Mutating a minibinder against an archaeal DUF2190 family protein

Target, a DUF2190 family protein from an archaeon: MAATKGDLARSTGIEIRSLAVAAAKTITAGDGVEADASGNVQPGTTTGDVNKGLYIAVETVDNSAGSAGDKTVRVASGNTYVYAEAGATIVVGHSVKLADDATCVPSASAPDTKTLGRYVCHENEDVTPTDAVDGDVIVVRLGL

Starting binder, 68 residues: DIILNILRILARYLVKQRNLRLLKRVIIIGRHIYRALAAAGAKDSPRAQAYFDFIQYNRQEAQRLRSQ

Here is the predicted structure of the unmutated complex.
Amino acid sequence: MAATKGDLARSTGIEIRSLAVAAAKTITAGDGVEADASGNVQPGTTTGDVNKGLYIAVETVDNSAGSAGDKTVRVASGNTYVYAEAGATIVVGHSVKLADDATCVPSASAPDTKTLGRYVCHENEDVTPTDAVDGDVIVVRLGL
Amino acid sequence: DIILNILRILARYLVKQRNLRLLKRVIIIGRHIYRALAAAGAKDSPRAQAYFDFIQYNRQEAQRLRSQ
């Protein structure tokens, strides 16, 4: 059975929050999201910053016609394991950040403010993970 | 944009054929073009936005096909 992006991949470390969605934005399950200066979330980009908030959405919410905060979205946070999408090749155990299309890509080798979490494995792997390929559905553990 | 039109036609065909593997490759091609436009400083251009919309739409189609 194929995993659904945004679903929880493990039963440990689960932390889900409800956050206000930025004006005129749509959030898609399994995409990275970032908080803006007002604390509203929008689709993640390369400028995403853990100090403001970096997450993976666990549901899809369409606020394209709304003002900031008209809708909320549930997001994974903390050390939650969640299904997301690789936007590039990712070596096993490597840390990830967000690309401008809200997919996960390799981050700097030293953790920095863009570090969303770590690549764990492909969607159906458990014991012996392999490197992710661009476009794969992957398990990410949020946080360091 | 001739390249984007070709990609859109191809993606539509691949969705109809339920060919997830090749649809993902078409999405990757679009992603690379978008990133090249962004690197050239054209991230906010209508052309870059069209590629971005193409990528996001077909990523949703790919997930729908996976769920069947």

The site spans strands and loops of the target and is largely acidic, with D31, E85, D100, D101, E123, D134 and D136 alongside the basic K5. The binder faces it with helices 2 and 3 and the loop between them. All structures and effects on binding described here come from computation rather than experiment. Each step mutates the running best, initially the starting binder, and is compared with it.

Step 1. R35Y, in helix 2, is predicted to be very harmful. R35 hydrogen-bonds to the backbone of target G87, whereas the tyrosine variant cannot be placed reliably on the target. A rigid ring may be unable to follow arginine's flexible path to that backbone. R35 stays.

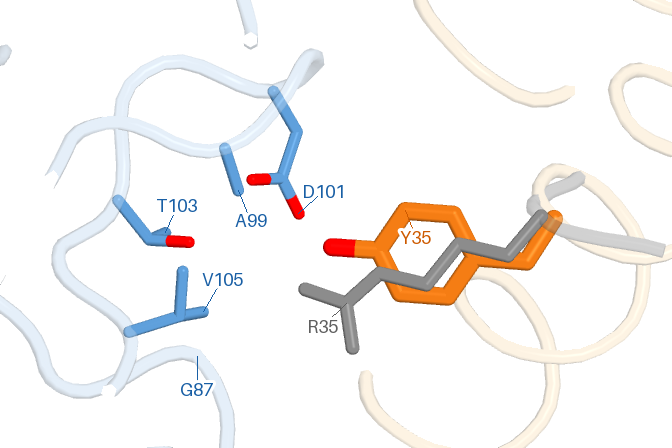
R35Y near target G87, D101 and T103, with the old side chain in gray, the new one in orange and target residues in blue. Here and below, any dashes link polar atoms that lie close in one sampled model; the text follows the consensus of the predictions, so the two can differ.

Step 2. R66V, in helix 3, scores below the running best. R66 forms a salt bridge with target E123, hydrogen-bonds to the A3 backbone and lies against A2 and V137. Valine, short and uncharged, keeps none of this, which probably explains the decline. Packing also shifts elsewhere, with binder Y34 and K43 no longer resting against target D100. The mutation is dropped.

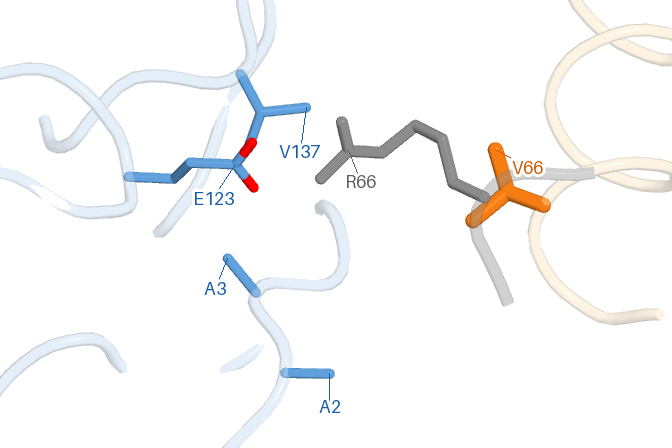
R66V beside target A2, A3, E123 and V137.

Step 3. With R31H in helix 2 and Q56M in helix 3, the modelled interface deteriorates sharply. Binder R31 forms salt bridges with target E85, D101 and D134, while Q56 only grazes target D31 and D101. The variant has no dependable binding geometry. Shorter, mostly neutral histidine seems a poor match for that acidic cluster, but Q56M may contribute too. Neither is kept.

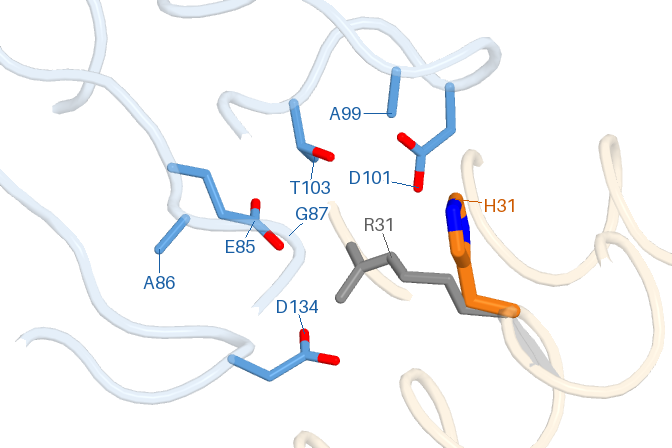
R31H overlaid on the earlier pose, among target E85, G87, D101 and D134.

Step 4. K43Y in the loop and Q60P in helix 3 together underperform badly in silico. K43 pairs with target D100, and Q60 just brushes target T28; after mutation, the binder's placement is uncertain. Tyrosine removes a complementary charge and proline tends to break helices, so either could be responsible. Both are discarded.

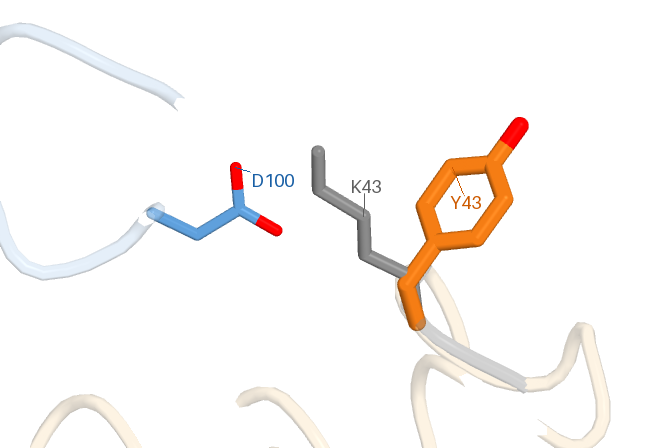
K43Y overlaid on the earlier pose, next to target D100.

Step 5. R59Q and R66A, both in helix 3, are predicted to diminish binding greatly. R59 makes salt bridges with target D31 and E85 and a hydrogen bond to the D101 backbone, while R66 pairs with target E123. No trustworthy complex emerges for the variant, plausibly because helix 3 loses positive charges facing acidic partners. Both arginines remain.

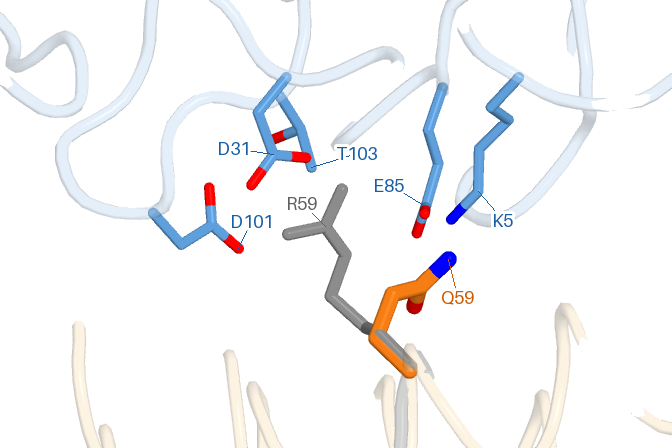
R59Q overlaid on the earlier pose, with target K5, D31, E85 and D101.

Step 6. I28V, in helix 2, is predicted to be helpful. Valine is one carbon smaller and sits against target D134 just as isoleucine does. Elsewhere, binder Q56 gains packing with target D101, while some contacts lapse, including the hydrogen bond from Q63 to the target A3 backbone. The binder may settle differently, but the contacts do not clearly explain the gain. V28 enters the running best.

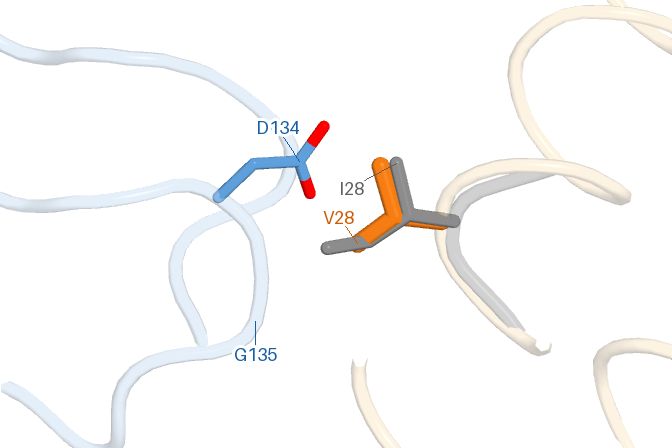
I28V beside target D134 and G135.

Step 7. I55F, in helix 3, scores far below the running best. I55 makes only glancing contact with target D101, yet the phenylalanine variant finds no reliable seat on the target. The larger ring might crowd the interface or disturb the binder's own helix packing, though the contacts leave this open. I55 stays.

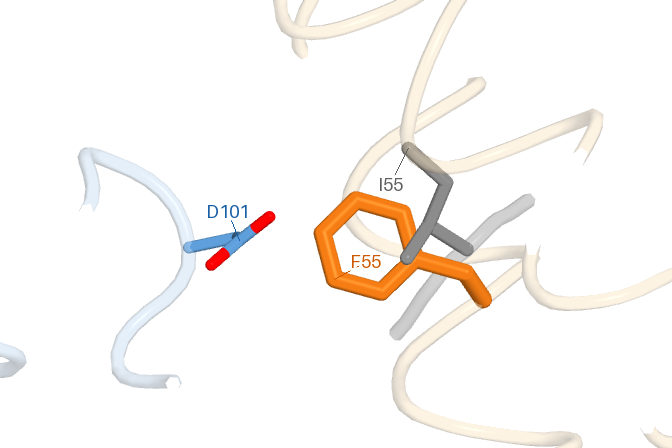
I55F next to target D101.

Step 8. Y34F in helix 2 and F52Y in helix 3 are predicted to be harmless as a pair, with no clear change. The ring at 34 still rests against target D100, and the ring at 52 against target D101. Despite some reshuffling elsewhere, including a new hydrogen bond from binder R35 to target T103, the hydroxyl changes seem either to matter little or to cancel. The pair is not carried forward.

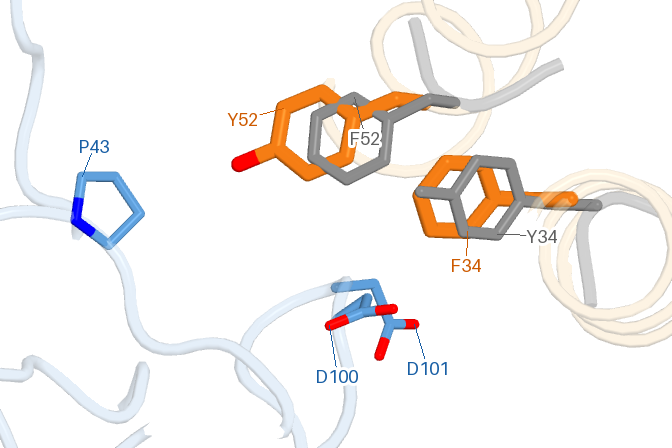
Y34F and F52Y with target P43, D100 and D101.

Step 9. R31I, in helix 2, makes the modelled interface deteriorate severely. Isoleucine cannot replace the arginine's salt bridges to target E85, D101 and D134, and the variant's position on the target becomes uncertain. This single mutation isolates position 31, suggesting that the acidic cluster needs a positive partner. R31 is retained.

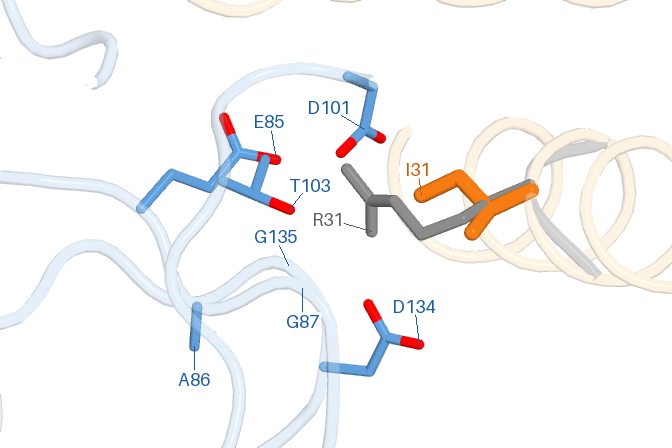
R31I overlaid on the earlier pose, among target E85, G87, D101 and D134.

Step 10. Y34F in helix 2, now paired with Q63D in helix 3, outperforms the running best in silico. F34 keeps the contact with target D100, and binder K43 regains its packing there. Where Q63 simply leans on target K5, D63 forms a salt bridge with it, despite lying near the like charge of target E85. That ion pair is a plausible source of the gain, although neither mutation is tested alone. Both are carried forward.

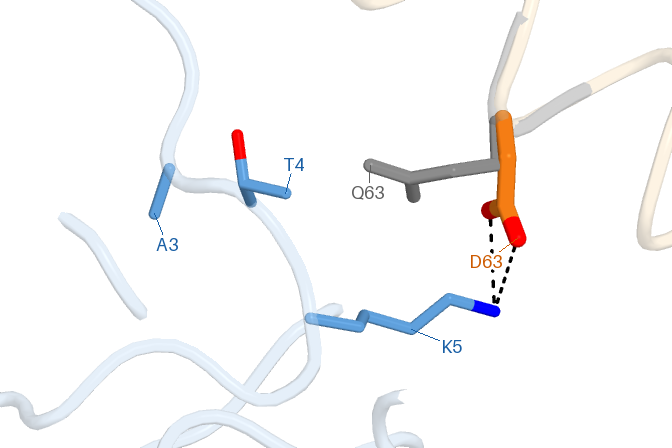
Q63D beside target A3, T4 and K5.

Step 11. R8E, in helix 1, scores about level with the running best. Neither side chain makes lasting contact with the target, which probably explains why even a charge reversal is tolerated. The running best keeps R8.

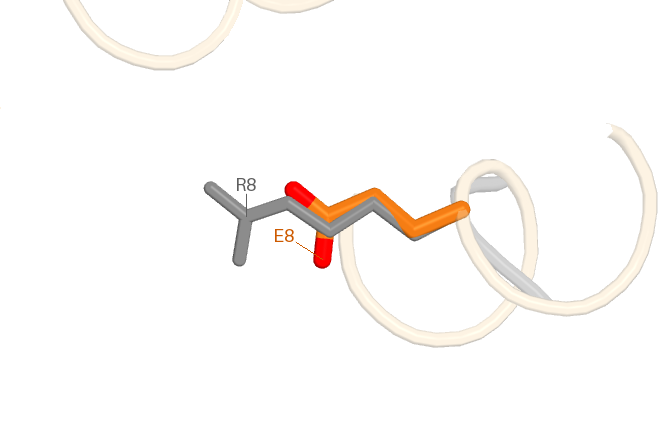
R8E, with no target residue close enough to be drawn.

Step 12. F52M, in helix 3, is predicted to boost binding. Phenylalanine lies against target D101, whereas methionine reaches D100 as well. A flexible side chain may follow this target loop better than a rigid ring does. The gain comes even though binder R35 loses a salt bridge with target D101. M52 joins the running best.

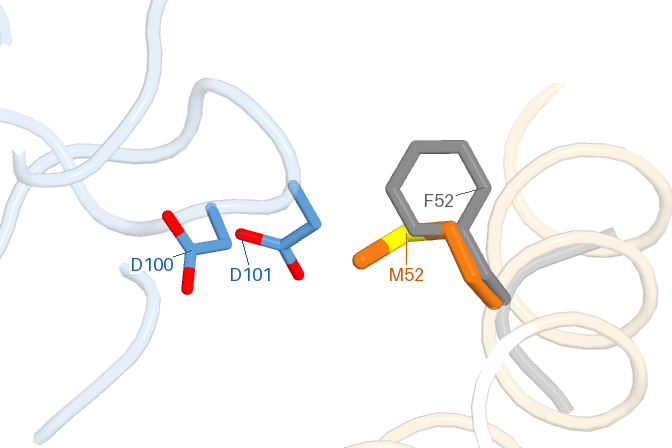
F52M beside target D100 and D101.

Step 13. R25N in helix 2 and R66E in helix 3 are together predicted to be highly harmful. R25 only skims target V133 and D134, while R66 engages target A3, E123 and V137. Neither replacement holds a contact. Placing a negative charge where arginine pairs with E123 is the likelier cause, given step 2, but R25N may share the blame. Both are dropped.

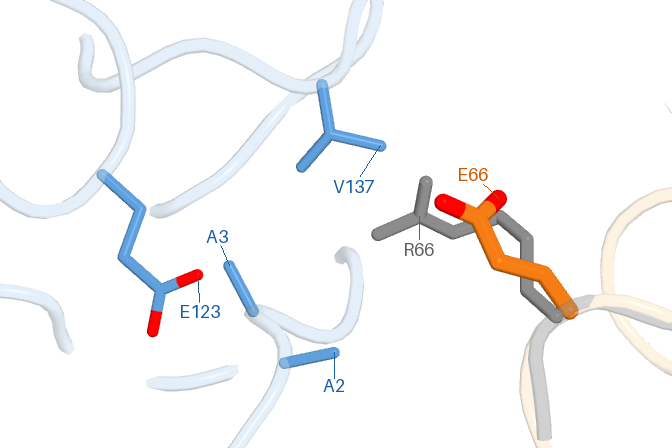
R66E with target A2, A3, E123 and V137.

Step 14. R31N, in helix 2, underperforms by a wide margin in silico. The variant yields no credible bound arrangement to compare with the arginine's salt bridges. Asparagine can donate hydrogen bonds but is short and neutral, so polarity alone appears insufficient for target E85, D101 and D134. R31 stays.

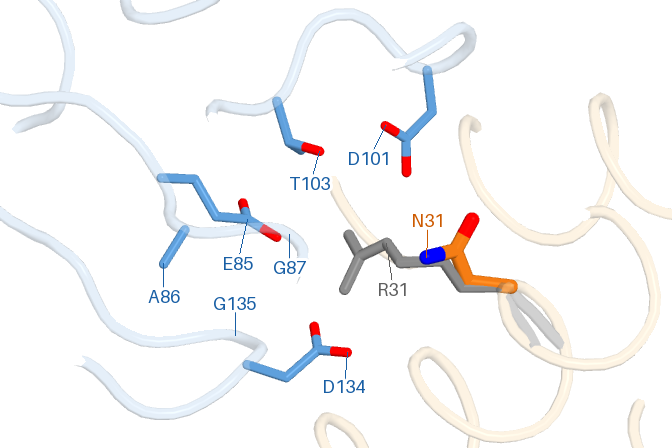
R31N overlaid on the earlier pose, among target E85, G87, D101 and D134.

Step 15. F34W in helix 2 plus R66Y in helix 3 scores far below the running best. W34 still lies against target D100. Y66 keeps the hydrogen bond to the target A3 backbone and touches A2, but loses the E123 salt bridge and the V137 packing. The backbone bond may not be enough without the charge, though tryptophan's bulk could also be costly. Neither mutation is kept.

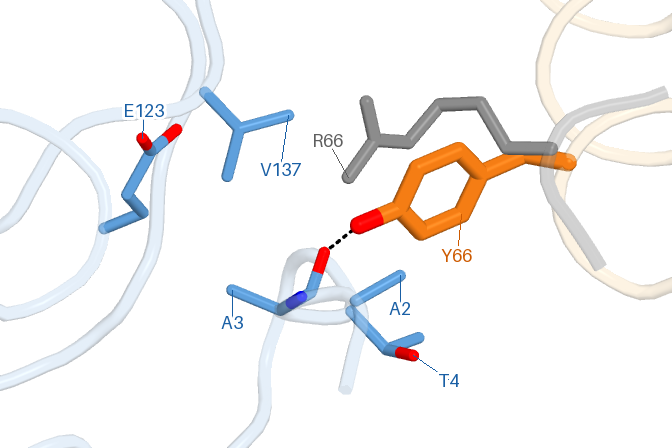
R66Y beside target A2, A3, E123 and V137.

Step 16. With A48G and A62R, both in helix 3, the modelled interface improves. Neither alanine has a persistent target contact, nor does G48. The much longer R62 hydrogen-bonds to the backbone of target G135, and binder H32 gains a hydrogen bond to target D134. These bonds and the added positive charge near an acidic surface could explain the gain, but an indirect effect of glycine cannot be excluded. Both mutations are kept.

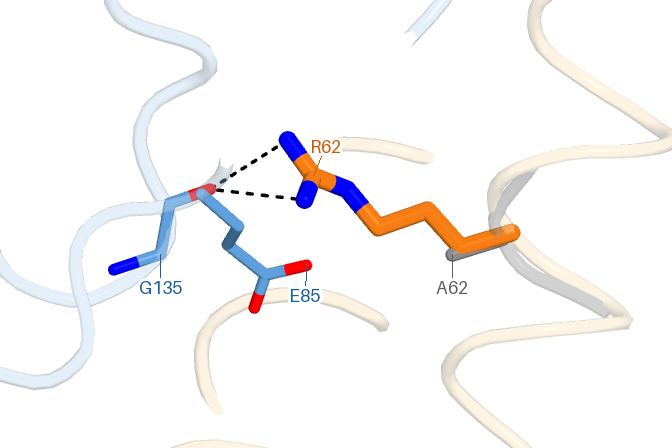
A62R near target E85 and G135.

The overall best design carries I28V, Y34F, A48G, F52M, A62R and Q63D. It scores far above the starting binder, and its interface is predicted with confidence.

Final sequence: DIILNILRILARYLVKQRNLRLLKRVIVIGRHIFRALAAAGAKDSPRGQAYMDFIQYNRQERDRLRSQ

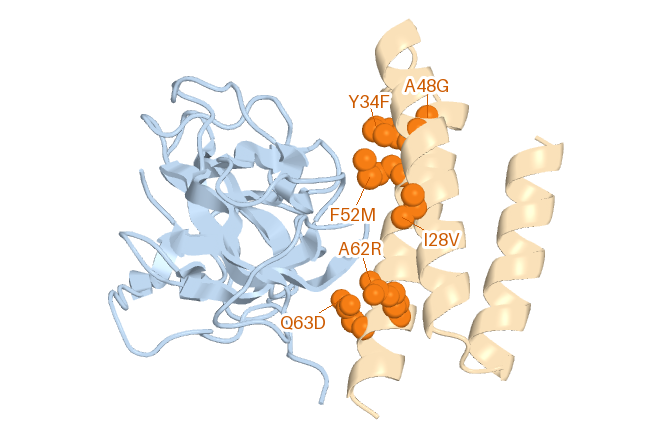
The whole final complex, with the target in pale blue, the binder in pale orange and side chains that differ from the start as orange spheres.

Against this target, the predictions favor long, positive side chains that reach its carboxylates. Binder R31 spans target E85, D101 and D134, and binder R66 ties together target E123, V137 and the A3 backbone. Single mutations support both arginines, as well as R35 at the target G87 backbone. Binder R59, facing target D31 and E85, and binder K43, facing target D100, fit the same pattern, although they are mutated only in pairs.

Around these positions, the predictions favor modest or flexible packing groups: valine at 28 against target D134, and methionine at 52 against target D100 and D101. Phenylalanine at 34, aspartate at 63 opposite target K5 and arginine at 62 reaching target G135 also appear suitable, with their individual contributions unresolved. The changes to avoid are neutralizing or reversing the interface arginines and placing a bulky ring at 55. Proline within helix 3 and tryptophan at 34 are suspect too, on less direct evidence.